Mutating a nanobody against a bacterial ArsR family regulator

The target was a bacterial ArsR family transcriptional regulator.

Target sequence: MPGYDQLIAEHLRLTILRCLDDQPDYALNESLLLDLVERFGFAPSQDRLATQLAWLAEQGLIGLGGPAQCRVATLTRRGQDVAKGRAHAPGVKRPRPGETAWA

Starting nanobody sequence: QVQLVESGGGLVQAGGSLRLSCAASGFIRNIVLMAWYRQAPGKQRELVAAIDFFGLTSYADFVKGRFTISRGNAKNTVYLQMNSLSVEDTAVYYCATKEFGRRGTFKDYWGQGTQVTVSS

Predicted complex (target, then binder):
Amino acid sequence: MPGYDQLIAEHLRLTILRCLDDQPDYALNESLLLDLVERFGFAPSQDRLATQLAWLAEQGLIGLGGPAQCRVATLTRRGQDVAKGRAHAPGVKRPRPGETAWA
Amino acid sequence: QVQLVESGGGLVQAGGSLRLSCAASGFIRNIVLMAWYRQAPGKQRELVAAIDFFGLTSYADFVKGRFTISRGNAKNTVYLQMNSLSVEDTAVYYCATKEFGRRGTFKDYWGQGTQVTVSS
Repeated sequence: MPGYDQLIAEHLRLTILRCLDDQPDYALNESLLLDLVERFGFAPSQDRLATQLAWLAEQGLIGLGGPAQCRVATLTRRGQDVAKGRAHAPGVKRPRPGETAWA
Repeated sequence: QVQLVESGGGLVQAGGSLRLSCAASGFIRNIVLMAWYRQAPGKQRELVAAIDFFGLTSYADFVKGRFTISRGNAKNTVYLQMNSLSVEDTAVYYCATKEFGRRGTFKDYWGQGTQVTVSS
């Protein structure tokens, strides 16, 4: 399927940022993130999720910390702006105006 | 035995409109993106539009606002509203998705295709 896997990655990245933005402290460990994204039809392996988190951290959209076996992702200010559609990061799905799914 | 079934193709004059439909003939778990592809004779199959679980949409650059992907009330149904059609839109249109399983495994699903022919 040409281009499908790239779109999946872009949508998963936005979903991760939105999951973090929904938390009171803007943070989730990797295990909880895996469970949450699965509820939205994503079923990444733990390794694939770790790869996406590393990518998001490199872009400055999240911070990663904690023990190697239980990493904690924390949303940055720029990550929140991207999650809400106030900023754009290439490689993250950008909602069109009016495409906010949660009401 | 899950199949994607497209309908709504046909012959239409340039400037006209068609609405394509895609429905699963069974149950597919964990559908993340439903997508439309097209293939013109002698060309490679190309992505046209996609819609995710949240209703967020993506379009190929050549769509230029002419097509709209949407989901029906049933989550396994998508539509492609095609307006301002031109001869360059002549192709077989396919519905496609991936189903993801445990441990990151997946299955690809393709419909049989529906022919869209735009005459000048």

All structures and binding outcomes here were computational predictions, and none was measured.

The first mutant was L56N+S58Y+A96G. In the nanobody's CDR2 loop, Leu56 had rested against target Lys93, Pro95 and Glu99, and Ser58 against target Leu7, while Ala96 in CDR3 had touched target Met1. The modelled interaction became much weaker. No reliable structure emerged to show why, and the starting design was kept.

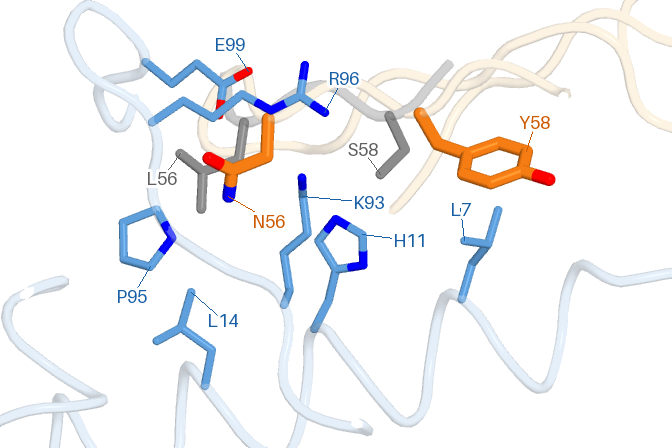
L56N and S58Y, with old side chains gray, new ones orange, and target residues including Leu7, Lys93 and Glu99 blue. Throughout, dashed lines are the polar contacts of just the one model drawn; some don't hold up in repeat predictions, and the text doesn't count them.

N30S+L33V+T97Y changed CDR1 and CDR3. Binder Asn30 had touched target Gly41, Leu33 had lain against the target helix bearing Tyr4, Leu7, Ile8 and His11, and Thr97 had hydrogen-bonded to Tyr4. The predicted effect was strongly negative. The nanobody could not be placed confidently, though crowding around target Tyr4 was one possible cause.

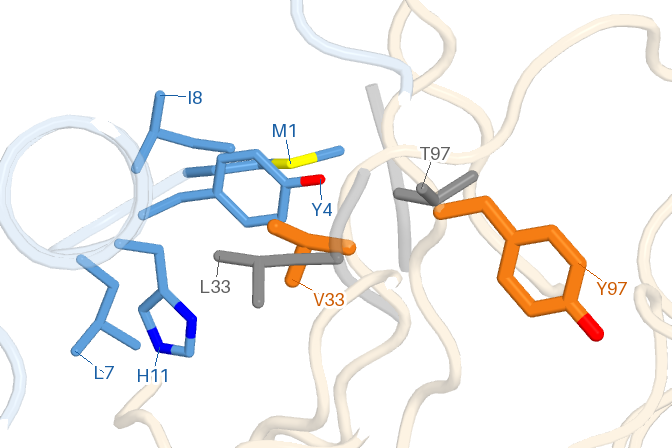
L33V and T97Y overlaid on the earlier pose, near target Tyr4, Leu7 and Ile8.

N30R+L33T+F54V altered the same CDR1 positions along with CDR2's Phe54, which had contacted target Thr15, Phe40, Ala101 and Trp102. This interaction was modelled as far weaker, with no dependable pose. Shrinking the large hydrophobic side chains may have left too little packing.

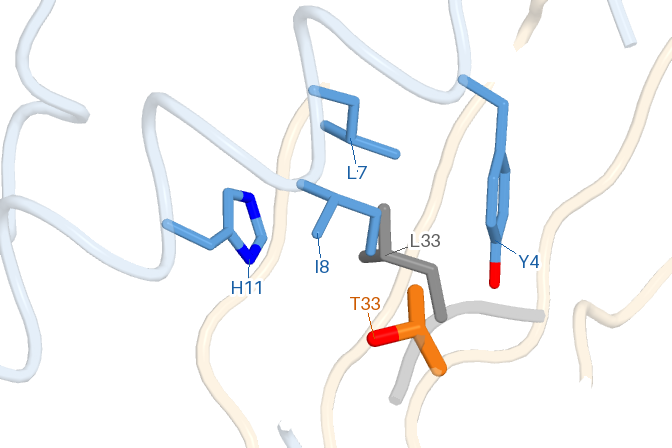
L33T beside target Tyr4, Leu7, Ile8 and His11.

L56S alone replaced the leucine lying against target Lys93, Pro95 and Glu99. Its predicted effect was negative. Serine still touched Lys93 and hydrogen-bonded to Glu99, but lost Pro95. New contacts elsewhere, with target Ala101 and Trp102, apparently did not make up for leucine's nonpolar surface.

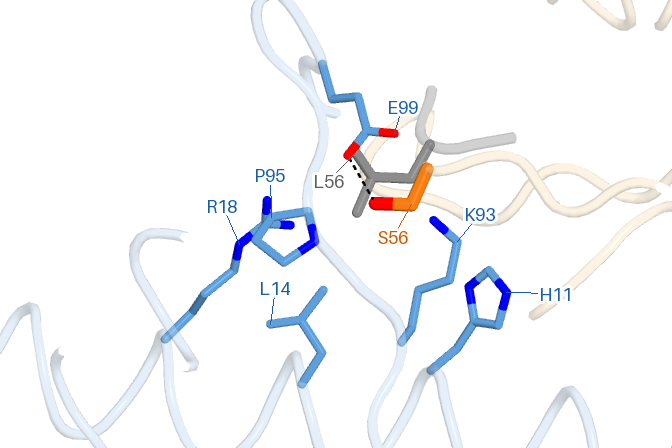
L56S near target Lys93, Pro95 and Glu99.

In S58I+A96M+T97I, larger hydrophobic residues replaced those meeting target Leu7, Met1 and Tyr4, respectively. The modelled interaction weakened greatly, leaving the geometry uncertain. Isoleucine lacks threonine's hydroxyl, so a lost hydrogen bond to Tyr4 may have contributed.

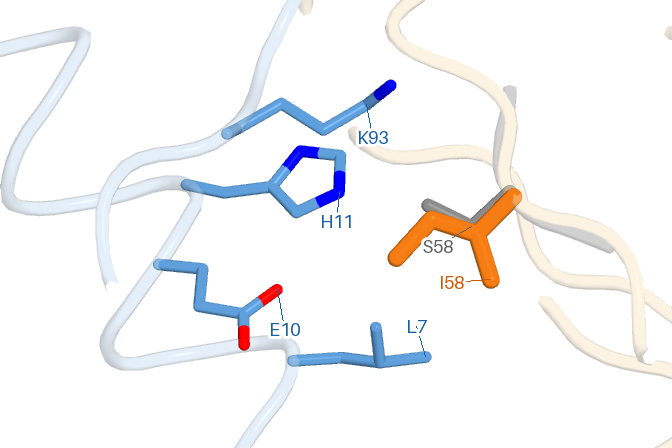
S58I overlaid on the earlier pose, near target Leu7, Glu10, His11 and Lys93.

K98I changed a CDR3 lysine that had formed a salt bridge with target Asp5, leaned on Met1 and Tyr4, and hydrogen-bonded to Tyr4 through its backbone. The predicted effect was large and negative. No trustworthy pose resulted, but a branched, uncharged side chain probably suited the acidic Asp5 poorly.

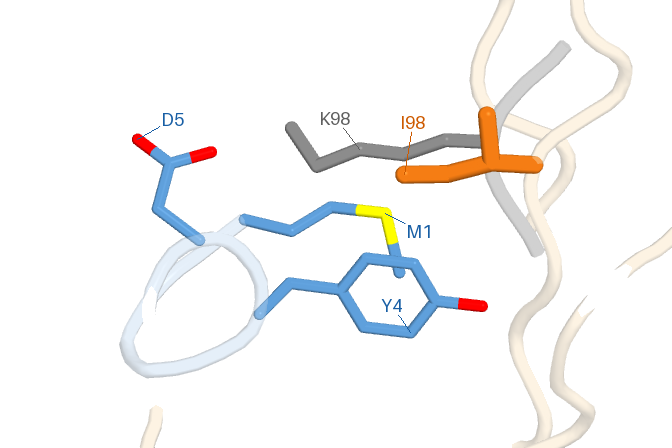
K98I beside target Met1, Tyr4 and Asp5.

T57I+K98R+F100R came next. Binder Thr57 had hydrogen-bonded to target Lys93, Arg96 and Glu99, Lys98 had paired with target Asp5, and Phe100 in CDR3 had touched target Ile8 and Ala43. A much weaker interaction was predicted, without a reliable structure. Since arginine preserved the charge at position 98, the lost hydroxyl or aromatic ring seemed likelier causes.

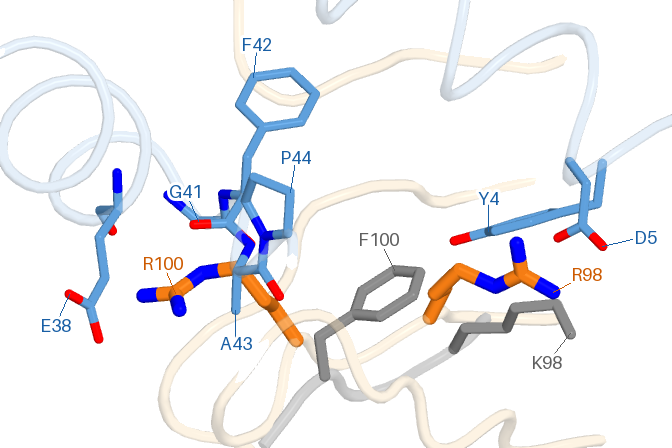
K98R and F100R overlaid on the earlier pose, near target Tyr4, Asp5 and Ala43.

D52Y+S58L+K98R replaced CDR2's Asp52, which had hydrogen-bonded to target His11, along with the residues meeting target Leu7 and Asp5. The predicted effect was sharply negative. The binding geometry was unresolved, although tyrosine and leucine may have been too bulky beside the target helix.

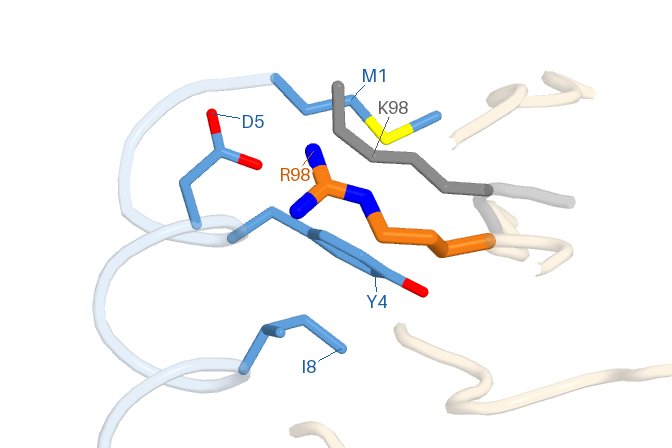
K98R overlaid on the earlier pose, near target Met1, Tyr4, Asp5 and Ile8.

N30H+S58H+K98L put histidines at positions touching target Gly41 and Leu7, and leucine in place of target Asp5's partner. The modelled interaction was far weaker and its pose uncertain. As with K98I, losing the positive charge was a plausible contributor.

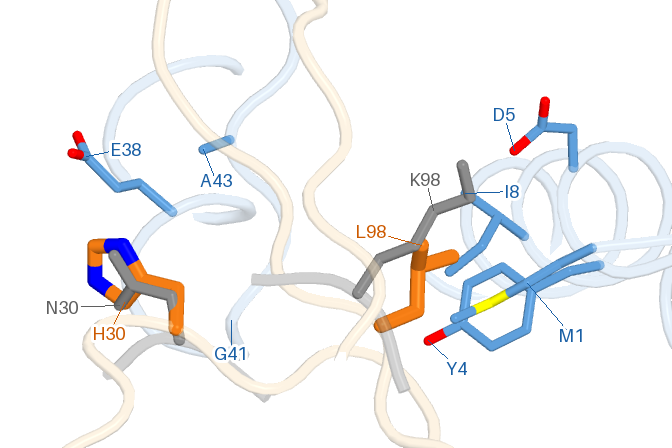
K98L and N30H overlaid on the earlier pose, near target Tyr4, Asp5 and Gly41.

F100Y added a hydroxyl to the CDR3 ring resting on target Ile8 and Ala43. The modelled interaction got stronger, and this became the best design so far. Tyr100 touched the same residues, so the contacts did not explain the gain.

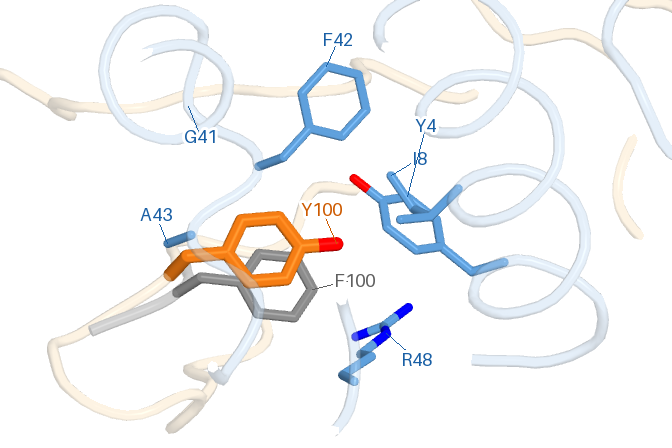
F100Y near target Ile8, Phe42 and Ala43.

With Tyr100 in place, L33N+G55H+S58L was tried. Binder Leu33 had covered the target's Tyr4 helix, Gly55 had only grazed target Glu99, and Ser58 had touched target Leu7 while now hydrogen-bonding to His11. The predicted effect was strongly negative, with no credible pose. Polar asparagine may have matched the largely hydrophobic helix face badly.

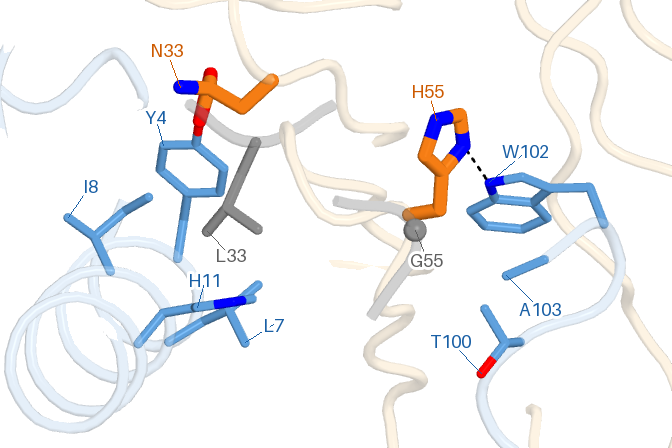
L33N and G55H with target Tyr4, Leu7, His11 and Trp102.

L56I swapped the leucine against target Lys93, Pro95 and Glu99 for its isomer. The modelled interaction was essentially unchanged, so leucine stayed. Isoleucine kept Lys93 and Glu99 and traded Pro95 for target His11. Taken with L56S, this suggested that aliphatic bulk mattered more than touching Pro95 itself.

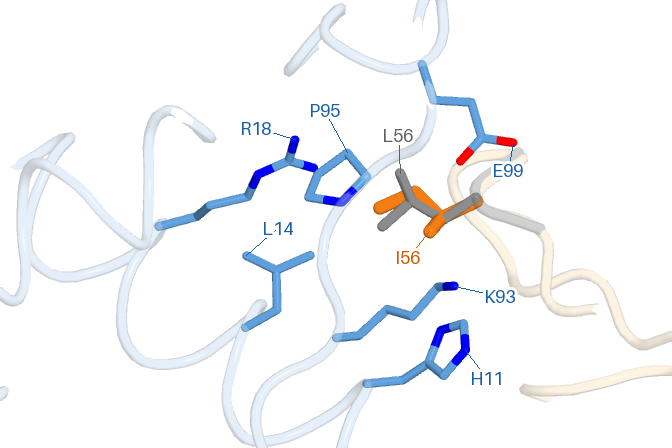
L56I near target His11, Lys93, Pro95 and Glu99.

K98D reversed the charge of the residue lying against target Met1 and Tyr4 and paired with Asp5. The predicted effect was negative. Aspartate kept the packing and backbone hydrogen bond but probably repelled Asp5, and binder Ala96 lost Met1. A new salt bridge from binder Arg102 to target Asp35 may have softened the cost.

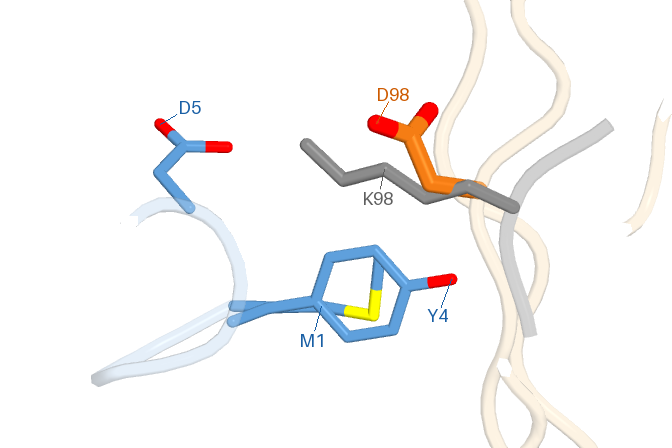
K98D beside target Met1, Tyr4 and Asp5.

D52G+A96K+D108N removed the side chain bonded to target His11 and changed CDR3 residues touching target Met1. The modelled interaction became far weaker. Without a dependable structure the cause stayed open, though lysine may not have fitted alanine's space.

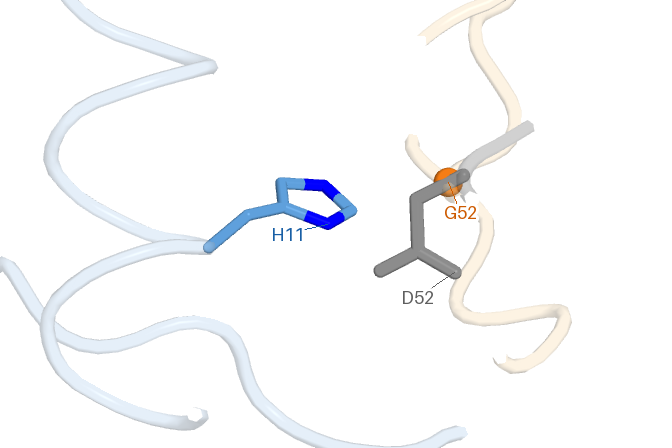
D52G overlaid on the earlier pose, beside target His11.

F54H+L56F+Y100W introduced different rings. Binder Phe54 had contacted target Thr15, Phe40 and Trp102, Leu56 the target's Lys93 loop, and Tyr100 target Ile8 and Ala43. A weaker interaction was predicted. His54 lost Thr15, and Phe56 left Lys93 and Pro95 for target Leu14 and Arg18. Trp100 additionally reached target Phe42, Pro44 and Arg48, but the CDR2 losses may have outweighed that.

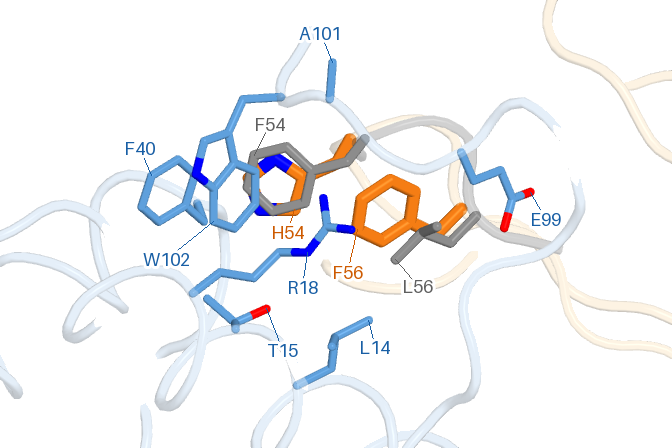
L56F and F54H among target Leu14, Arg18, Phe40 and Trp102.

A35F+T57V+K98A involved all three binding loops. Binder Ala35 had touched target Tyr4, Thr57 had hydrogen-bonded to target Lys93 and Glu99, and Lys98 had paired with target Asp5. The predicted effect was heavily negative and the pose unreliable. Added bulk or lost polar groups could have been responsible.

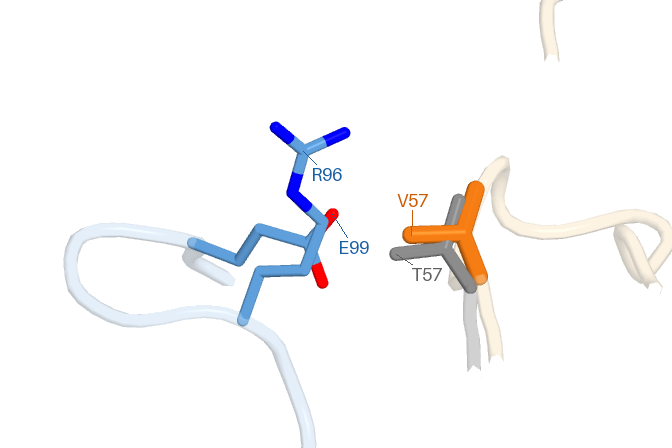
T57V beside target Arg96 and Glu99.

L33I+D52S+K98R changed residues facing one target helix: the leucine on Tyr4, Leu7, Ile8 and His11, the aspartate bonded to His11, and the lysine paired with Asp5. The predicted effect was positive, making this the best design so far. Ile33 kept leucine's contacts, Ser52 only brushed His11, and Arg98 held the salt bridge but left target Met1. Binder Leu56 gained His11, while Ala35 and Phe53 lost target Tyr4 and Phe40, respectively. These shifts did not clearly explain the gain or single out a mutation.

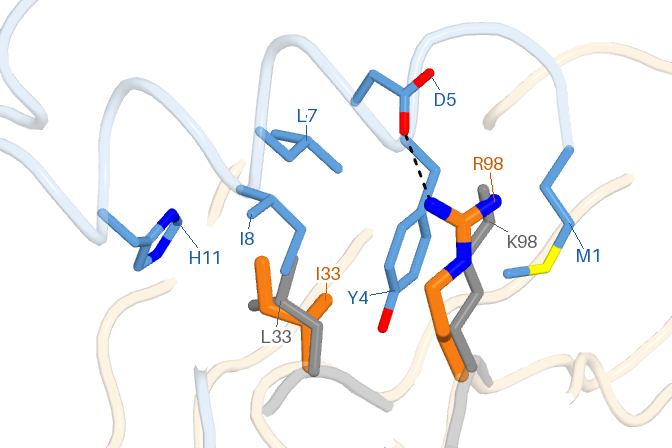
L33I and K98R against target Tyr4, Asp5, Leu7, Ile8 and His11.

On that background, V32A+F53V+R98K shortened two side chains and restored lysine. Val32 in CDR1 had touched target Ile8, Gly41 and Phe42, Phe53 in CDR2 had lacked a steady partner, and Arg98 had engaged target Tyr4 and Asp5. The modelled interaction became much stronger, and the mutations were kept. Ala32 gave up Ile8, Val53 met target Phe40, and Lys98 regained target Met1. Binder Arg29 formed a salt bridge with target Glu38, and binder Asn30 touched Phe40 and hydrogen-bonded to target Arg39's backbone, although Leu56 and Tyr100 lost target His11 and Ala43, respectively. Smaller side chains may have let CDR1 settle closer, but no mutation was tested alone.

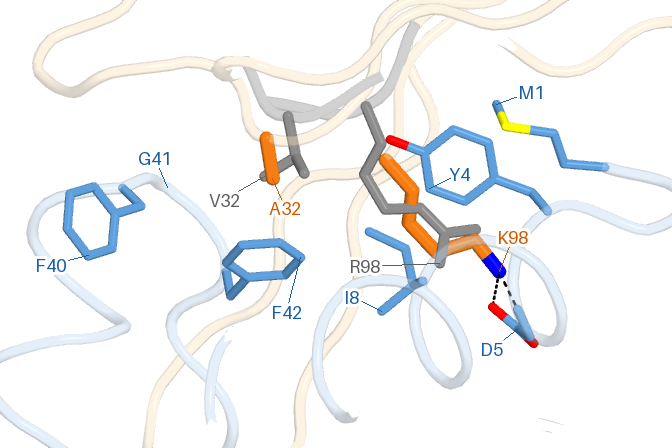
R98K and V32A with target Met1, Tyr4, Asp5, Gly41 and Phe42.

That mutant was the best overall. It differed from the start by V32A+L33I+D52S+F53V+F100Y, and its modelled interaction was far stronger.

Final nanobody sequence: QVQLVESGGGLVQAGGSLRLSCAASGFIRNIAIMAWYRQAPGKQRELVAAISVFGLTSYADFVKGRFTISRGNAKNTVYLQMNSLSVEDTAVYYCATKEYGRRGTFKDYWGQGTQVTVSS

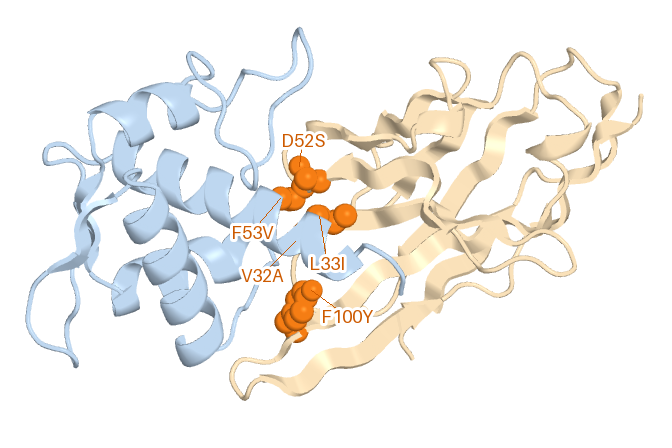
The final complex, with the target pale blue, the nanobody pale orange, and side chains differing from the start as orange spheres.

At the target's N-terminal helix, the predictions favored an aliphatic side chain at binder position 33, a hydrogen bond from Thr97 to target Tyr4, and a positive charge at 98 opposite target Asp5. Tyrosine was preferred to phenylalanine at 100 and also hydrogen-bonded to Asp5 in the final model. Framework residues Tyr37 and Trp110, never varied, covered target Met1.

Around target Phe40, the favored combination kept binder Phe54 and had small residues at 32 and 53, with binder Arg29 and Arg102 meeting the acidic patch of target Asp35 and Glu38. The target loop from Lys93 to Glu99 suited leucine or isoleucine at binder position 56, beside the hydrogen-bonding Thr57. The clearest things to avoid were a hydrophobic or acidic residue at 98 and serine at 56. Polar residues at 33, larger ones at 58 and loss of the hydroxyl at 57 also accompanied much weaker predicted binding, but were only tried alongside other mutations.